# A minibinder for a Chloroflexota phosphatase

The target was a dual specificity protein phosphatase family protein from a Chloroflexota bacterium.

Target sequence: MTADWITQRLAVSGYPSSKTDFGQFDAIINVDKYTPYKTDTYTEHLPLLDGPGNPPEEVAIVVRRIDHLTAKGRLLVHCASGVSRSPFVIALYFTWRYGLFWDDALGLVAKRRTRALNIDRGLLEQTEQVLAALANGRR

Starting minibinder sequence: SHGNLSEREIERYMRAVRRRLKAYLAAVANGAPEGERERAHRELMADVEEAIEVVRANPGRPRAPAYLRPVEFLYDIFQ

Predicted starting complex, target first:
């Protein structure tokens, strides 16, 4: 597993392993169905489909948890390969939280990830619905 | 002068930052020579810093917080 730091407080990867230095993270968000590792690090398991069919409000919940946990410490967000679901929610976080345009947010994540992104088209098609859910959820 | 600018005028600085960001990310993605990447990085940071100064010089504009968030974020992650 190779974790890539997108900001000083936010990293992205595929599955951690038993060899992962979990001490570098204060929290983990796992957006994959499976958890093929054990750790004492605080973890939230918030599974998303790698495709269409996620309720937009459930994706928005993940983004809001990213915001909460990065305020408290160093956060890892991971899926299976670290090239679709986890980059997608991180780019949504940058767009929503920091006001980056969507294409700029994607470009930033792509630049900092050491593997080529391959975000599922079904996820990408929901971007505006999720951003709308984020705009409504705390206001 | 940076003060007393309309939001349309401030947005020109924001668009300049976006152009520099795209140029820098493209240079990195294309494997441009180190000198070209370093120049693109310096140009990005200069425009980010200027945009921050411009927005802070016009704090009464309704959209000032919305302008400031992205450029402060970019300053933090690219310095």
């Amino acid at each position: 597993m190779t974790a890539d730091w997108i900001t000083q407080r936010l990293a992205v990867s595929g599955y951690p392993s038993s060899k992962t230095d979990f001490g570098q993270f204060d929290a983990i968000i796992n957006v994959d169905k499976y958890t093929p590792y054990k750790t004492d690090t605080y973890t939230e398991h918030l599974p998303l489909l790698d495709g269409p069919g996620n309720p937009p409000e459930e994706v928005a919940i993940v983004v809001r948890r990213i915001d909460h946990l990065t305020a408290k410490g160093r956060l890892l967000v991971h899926c299976a390969s670290g090239v679709s679901r986890s980059p997608f929610v991180i780019a949504l976080y940058f767009t929503w939280r920091y006001g980056l345009f969507w294409d700029d947010a994607l470009g930033l994540v792509a630049k900092r990830r050491t593997r080529a992104l391959n975000i599922d088209r079904g996820l990408l098609e929901q971007t505006e619905q999720v951003l709308a859910a984020l705009a409504n959820g705390r206001r | 002068s940076h003060g007393n600018l309309s939001e349309r005028e401030i947005e020109r600085y924001m668009r300049a930052v976006r152009r520099r960001l795209k140029a820098y990310l493209a240079a990195v993605a294309n494997g441009a020579p180190e000198g070209e990447r370093e120049r693109a990085h310096r140009e990005l940071m200069a425009d980010v810093e200027e945009a921050i100064e411009v927005v802070r010089a016009n704090p009464g504009r309704p959209r000032a917080p919305a302008y400031l968030r992205p450029v402060e974020f970019l300053y933090d992650i690219f310095q």

All structures and binding outcomes described here came from prediction, and none was measured.

## The contact faces of helices 1 and 3

In the first step, changing the binder's leucine 21 to isoleucine, valine 28 to isoleucine and phenylalanine 78 to glutamine severely impaired predicted binding. On helix 1, Leu21 had rested against target Asp104 and Val28 against target Lys111, while Phe78 on helix 3 had covered target Leu108. The variant could not be placed reliably, leaving the cause unresolved. The starting design remained the incumbent, the best design so far and the basis for the next step.

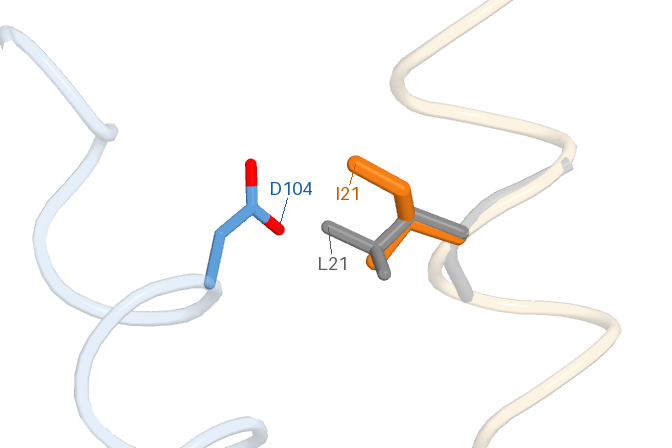
Leucine 21 to isoleucine, overlaid on the earlier pose, with the old side chain in gray, the new in orange and target Asp104 in blue. In every panel, a dashed line is a polar contact in that particular model; only those that persist from model to model count as bonds in the text.

The predicted affinity conferred by leucine 21 to histidine, phenylalanine 73 to methionine and leucine 74 to aspartate fell far below the incumbent's. On binder helix 3, Phe73 had nestled among target Thr7, Phe94, Tyr98, Leu100 and Leu108, with Leu74 also meeting Leu100. No dependable binding mode emerged. Burying a carboxylate beside a leucine is costly, which may have contributed.

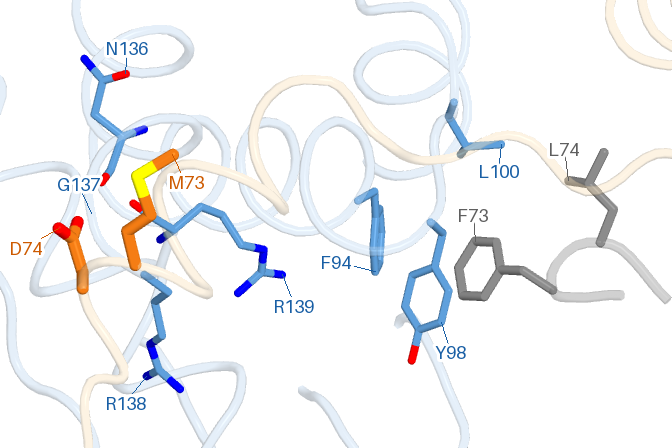
Phenylalanine 73 to methionine and leucine 74 to aspartate, overlaid on the earlier pose, with target residues including Phe94, Tyr98 and Leu100.

Arginine 18 to leucine with tyrosine 24 to arginine read as a probable large loss in modelled affinity. Arg18, on binder helix 1, had lain against target Phe101 and formed salt bridges with Asp103 and Asp104, while binder Tyr24 had leaned on target Lys111. The new arrangement was uncertain, but removing a positive charge near acids and adding one near a lysine were both plausible penalties.

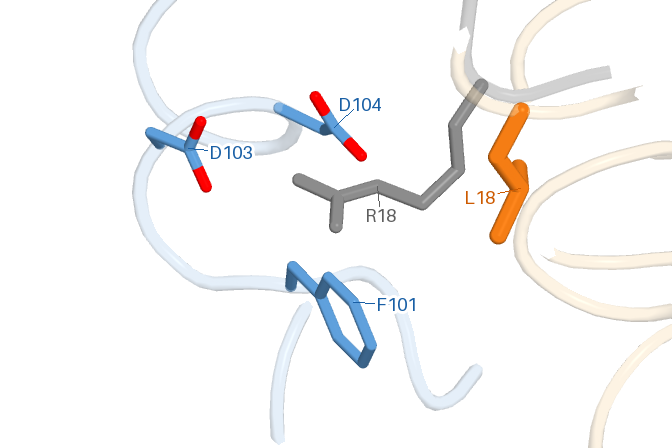
Arginine 18 to leucine, overlaid on the earlier pose, with target Phe101, Asp103 and Asp104.

## The binder's C-terminus and the neighboring helical faces

When introduced into the binder, phenylalanine 78 to asparagine and glutamine 79 to arginine improved predicted binding. Where Phe78 had packed against target Leu108, Asn78 only grazed Leu108 and Lys111. Terminal Arg79 brushed target Gln8, whereas Gln79 had lacked a steady partner. Nearby, binder Ile77 gained contact with target Phe94, and binder Phe73 lost contact with Leu108. A slight reseating of helix 3 may have explained the benefit. Both mutations were carried forward in the new incumbent.

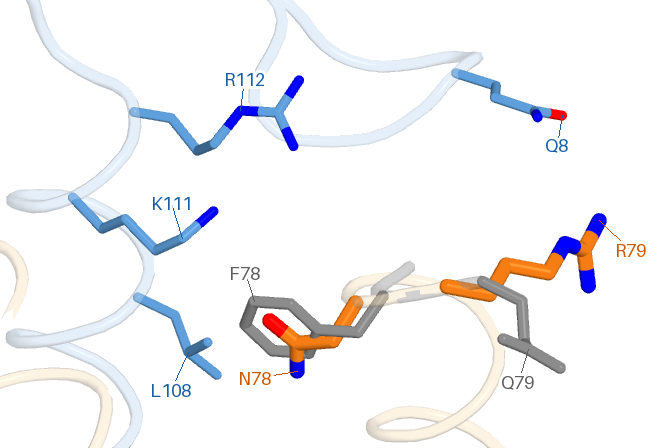
Phenylalanine 78 to asparagine and glutamine 79 to arginine, with target Gln8, Leu108, Lys111 and Arg112.

With arginine 18 to tyrosine, lysine 22 to asparagine and isoleucine 77 to leucine, computed affinity trailed the incumbent's by a wide margin. Binder Arg18 and Lys22 had both paired with target Asp103 and Asp104, and neutral replacements could not supply those salt bridges. Leucine also reshaped the side chain that had fitted against target Thr7, Phe94 and Leu108. No trustworthy complex was obtained, and these effects could not be separated.

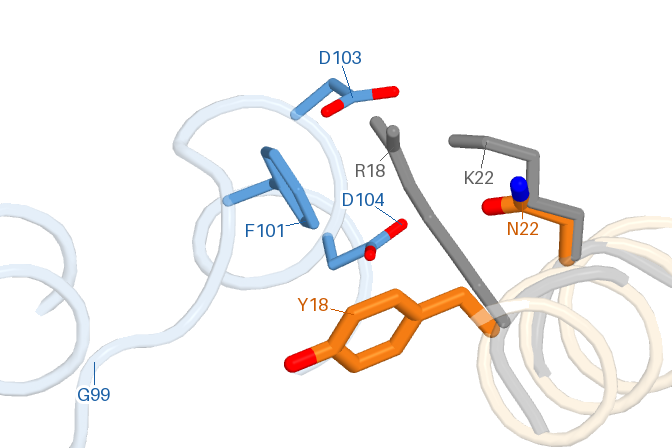
Arginine 18 to tyrosine and lysine 22 to asparagine, overlaid on the earlier pose, with target Gly99, Phe101, Asp103 and Asp104.

The prediction for arginine 69 to alanine with proline 70 to aspartate was a steep loss in affinity. On binder helix 3, Arg69 had lain along target Tyr98, and Pro70 had skimmed Tyr98, Gly99 and Leu100. The variant found no convincing position. Alanine probably gave up the long side chain's packing, while aspartate would have brought charge to a largely nonpolar surface.

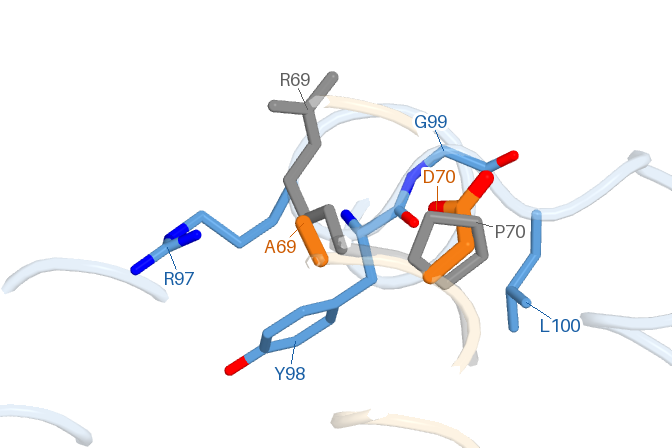
Proline 70 to aspartate and arginine 69 to alanine, overlaid on the earlier pose, with target Arg97, Tyr98, Gly99 and Leu100.

Introducing arginine 18 to phenylalanine and isoleucine 77 to methionine greatly weakened modelled binding. Phe18 kept no steady contact where arginine had engaged target Phe101, Asp103 and Asp104. Met77 retained target Leu108 but lost isoleucine's contacts with Thr7 and Phe94. The binder shifted, its Lys22 parting from target Asp103 and its Leu25 from target Lys111. The spread of these changes suggested that one or both original residues had helped to position the whole binder.

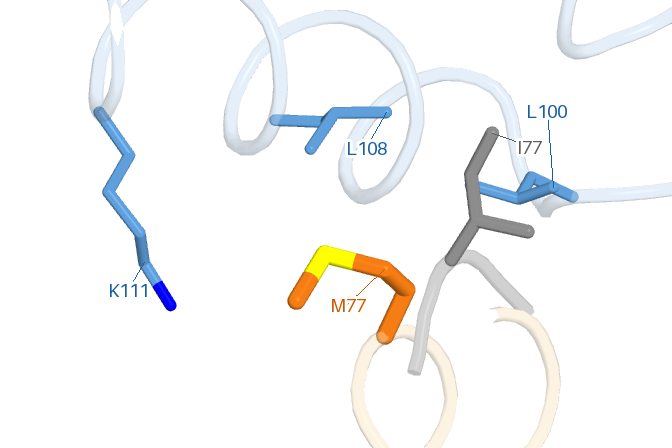
Isoleucine 77 to methionine, with the old binder overlaid on the new pose and target Leu100, Leu108 and Lys111 drawn.

## The nonpolar patch and the adjacent aspartates

The expected affinity conferred by phenylalanine 73 to asparagine and leucine 74 to asparagine was far below the incumbent's. Binder Phe73 had contacted target Thr7, Phe94, Tyr98 and Leu100, sharing the last with Leu74. Small, polar amides were probably poor substitutes for covering this patch, although the variant's placement was too uncertain to show it.

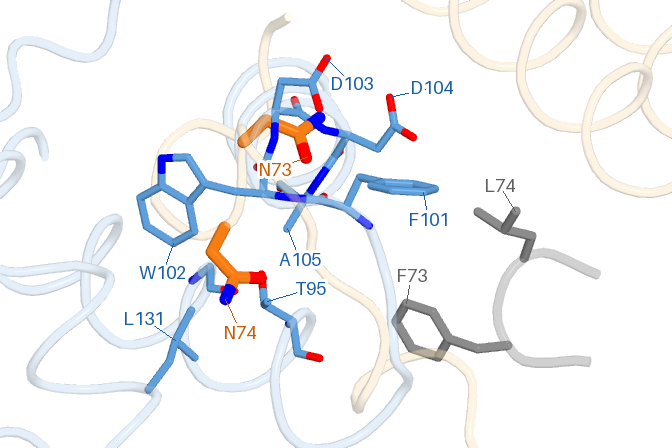
Phenylalanine 73 to asparagine and leucine 74 to asparagine, overlaid on the earlier pose, with target residues including Thr95, Phe101 and Trp102.

Lysine 22 to glutamine with leucine 74 to tyrosine read as a probable sharp drop in predicted affinity. Glutamine lacked the charge with which binder Lys22 had engaged target Asp103 and Asp104. Tyrosine may have been too bulky for the place Leu74 had occupied against target Leu100. Neither explanation could be checked, because the complex was poorly defined.

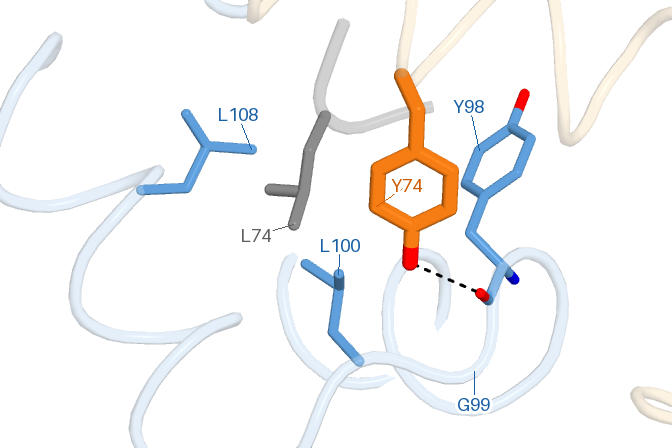
Leucine 74 to tyrosine, with target Tyr98, Gly99, Leu100 and Leu108.

When made together, arginine 69 to glutamate and phenylalanine 73 to methionine badly impaired computed binding. Both original binder residues had touched target Tyr98, and no reliable contacts could be assigned to their replacements. Methionine at 73 had now appeared in two much poorer variants, hinting that a flexible nonpolar chain could not replace the flat ring, though it had never been tested alone.

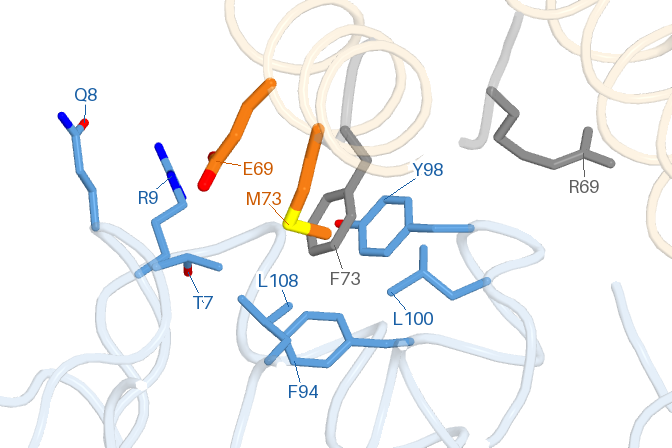
Phenylalanine 73 to methionine and arginine 69 to glutamate, with target residues including Thr7, Phe94, Tyr98 and Leu100.

After arginine 18 to glutamate and leucine 21 to tyrosine, predicted affinity lagged far behind the incumbent's. Glutamate would have faced target Asp103 and Asp104 with a like charge where arginine had formed salt bridges. Tyrosine added bulk where binder Leu21 had met Asp104. Repulsion and crowding were both reasonable inferences, but the binder had no well-defined position.

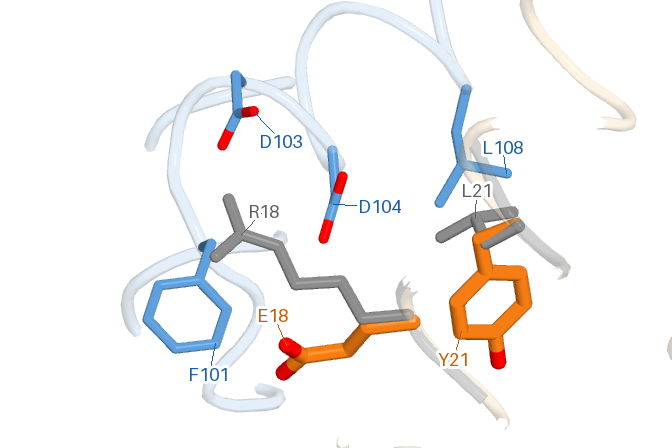
Leucine 21 to tyrosine and arginine 18 to glutamate, overlaid on the earlier pose, with target Phe101, Asp103, Asp104 and Leu108.

For lysine 22 to tyrosine with arginine 69 to isoleucine, the computed verdict was a large loss in affinity. This step removed a positive charge facing target Asp103 and Asp104 and shortened the side chain lying on target Tyr98. No credible docking remained, and the more hydrophobic replacements apparently did not compensate for what was removed.

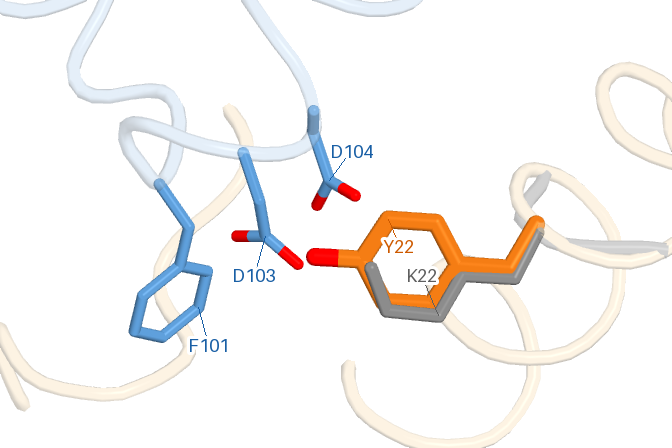
Lysine 22 to tyrosine, overlaid on the earlier pose, with target Phe101, Asp103 and Asp104.

Changing leucine 21 to valine, lysine 22 to arginine and leucine 25 to glutamine strongly impaired predicted binding. Arginine preserved the charge facing the target's aspartates, yet the binder could not be positioned with confidence. Valine shortened the reach toward target Asp104, and glutamine put a polar group where Leu25 had covered target Gly107 and Lys111. Helix 1 therefore seemed to need shape as well as charge.

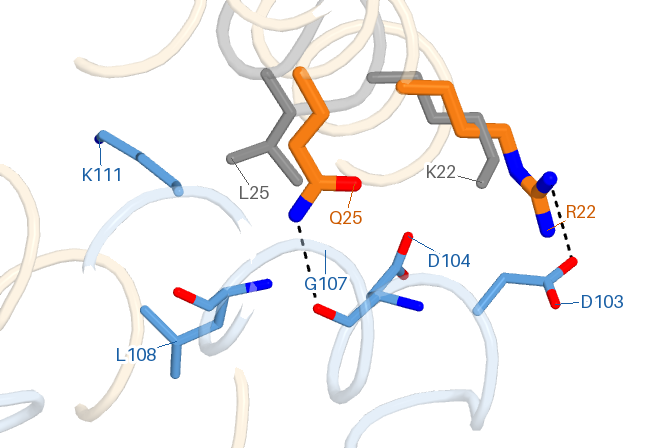
Leucine 25 to glutamine and lysine 22 to arginine, with target Asp103, Asp104, Gly107, Leu108 and Lys111.

## The interface rim and the scaffold behind it

The predicted affinity conferred by arginine 37 to isoleucine, arginine 56 to glutamate and proline 70 to methionine exceeded the incumbent's. Positions 37 and 56, on binder helix 2, had no steady target contact before or after. Met70 packed against target Leu100, which proline had only skimmed, so better nonpolar coverage was a plausible cause, though it was not isolated.

The gain came despite apparent costs. Binder Arg18 and Lys22 lost their salt bridges to target Asp103, and binder Arg69 left target Tyr98 and lay near the like-charged Arg97. All three mutations were carried forward.

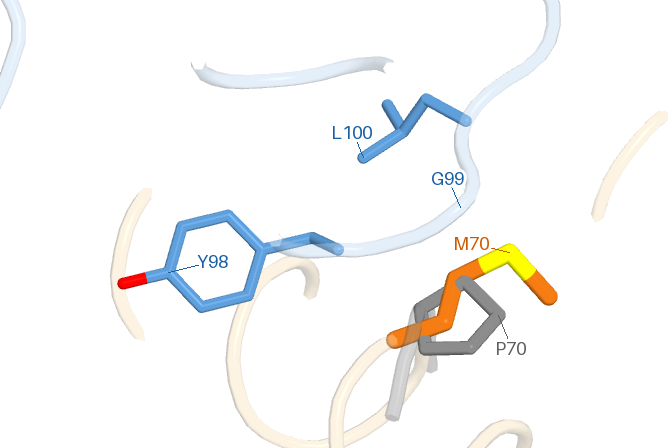
Proline 70 to methionine, with target Tyr98, Gly99 and Leu100.

Proline 59 to alanine with glutamate 72 to lysine read as a probable gain in modelled affinity. Neither position 59, in a binder loop, nor position 72, on helix 3, made steady contact with the target in either design. The contacts thus did not explain the result. Both mutations joined the incumbent.

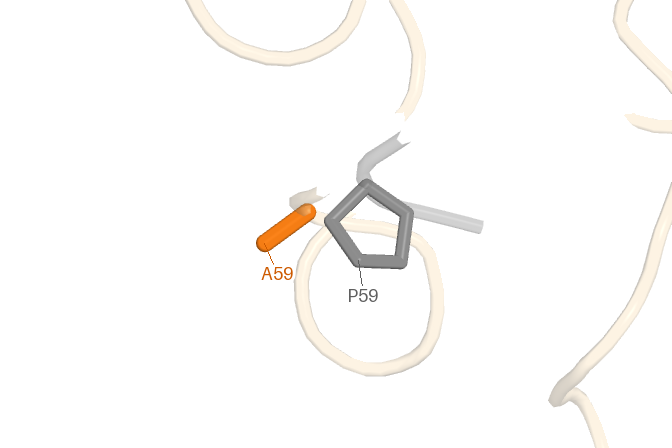
Proline 59 to alanine, with no target residue close enough to be drawn.

## The surface around target Leu108

When introduced into this incumbent, leucine 21 to tyrosine, valine 28 to methionine and asparagine 78 to isoleucine greatly reduced predicted binding. Binder Leu21 and Val28 had met target Asp104 and Lys111, respectively, while Asn78 had lightly touched target Leu108, Lys111 and Arg112. Larger side chains on helix 1 may have prevented a close approach, but the variant's geometry was too doubtful to confirm this.

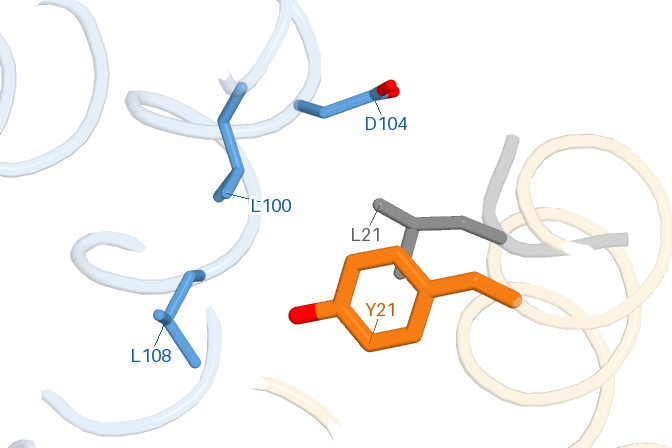
Leucine 21 to tyrosine, with target Leu100, Asp104 and Leu108.

The computed affinity conferred by lysine 22 to arginine, leucine 25 to glycine and phenylalanine 73 to histidine fell far short of the incumbent's. Binder Lys22 had paired with target Asp104, Leu25 had covered target Asp104, Gly107 and Leu108, and Phe73 had met target Phe94, Tyr98 and Leu100. No secure placement was found. Glycine removed a packing side chain and may have loosened the helix, while histidine offered a smaller, more polar ring.

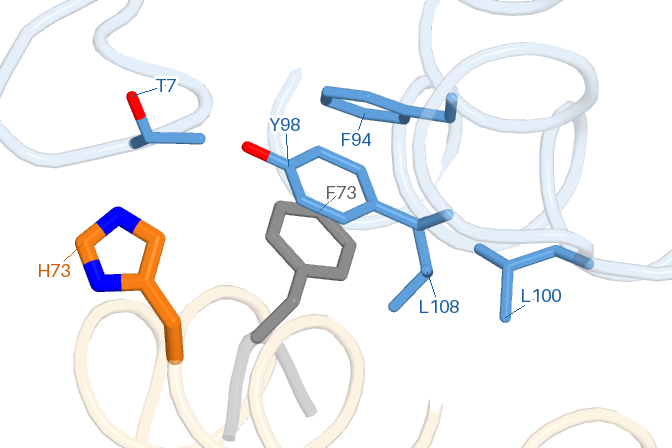
Phenylalanine 73 to histidine, overlaid on the earlier pose, with target Thr7, Phe94, Tyr98, Leu100 and Leu108.

## The interface as a whole

The best design overall was the incumbent established by proline 59 to alanine and glutamate 72 to lysine. It also carried Ile37, Glu56, Met70, Asn78 and Arg79, and was predicted to bind far better than the starting design, with a confidently modelled interface.

Final sequence: SHGNLSEREIERYMRAVRRRLKAYLAAVANGAPEGEIERAHRELMADVEEAIEVVEANAGRPRAPAYLRMVKFLYDINR

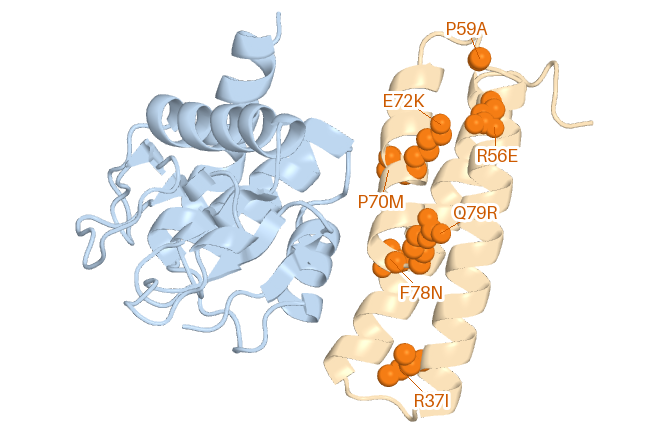
The whole final complex, with the target in pale blue, the binder in pale orange and side chains that differ from the start as orange spheres.

On binder helix 3, the predictions favored nonpolar side chains over the target's hydrophobic patch. Phe73 set an aromatic ring against target Phe94, Tyr98 and Leu100, flanked by Met70 on Tyr98 and Leu100 and by Leu74 on Leu100. The branched Ile77 fitted against target Ile6, Thr7, Phe94 and Leu108 and made a backbone hydrogen bond with Arg112. Position 78 did not need a ring, at least when asparagine was paired with Arg79.

On binder helix 1, they favored positive side chains followed by a close-fitting, largely nonpolar ridge. Arg18 rested on target Phe101 and hydrogen-bonded to the backbone of Gly99, and Lys22 formed a salt bridge with target Asp104. Bridges to Asp103 appeared dispensable. Binder Leu21 met target Asp104, Leu25 covered target Asp104, Gly107 and Leu108, and Tyr24 and Val28 lay against target Lys111.

Because every step combined mutations, the lessons for single positions remained inferences. Within that limit, the predictions argued against removing the positive charge at binder position 18 or 22, reshaping Leu21, Leu25 or Ile77, replacing the ring of Phe73, or putting polar or acidic side chains at 70, 73 or 74.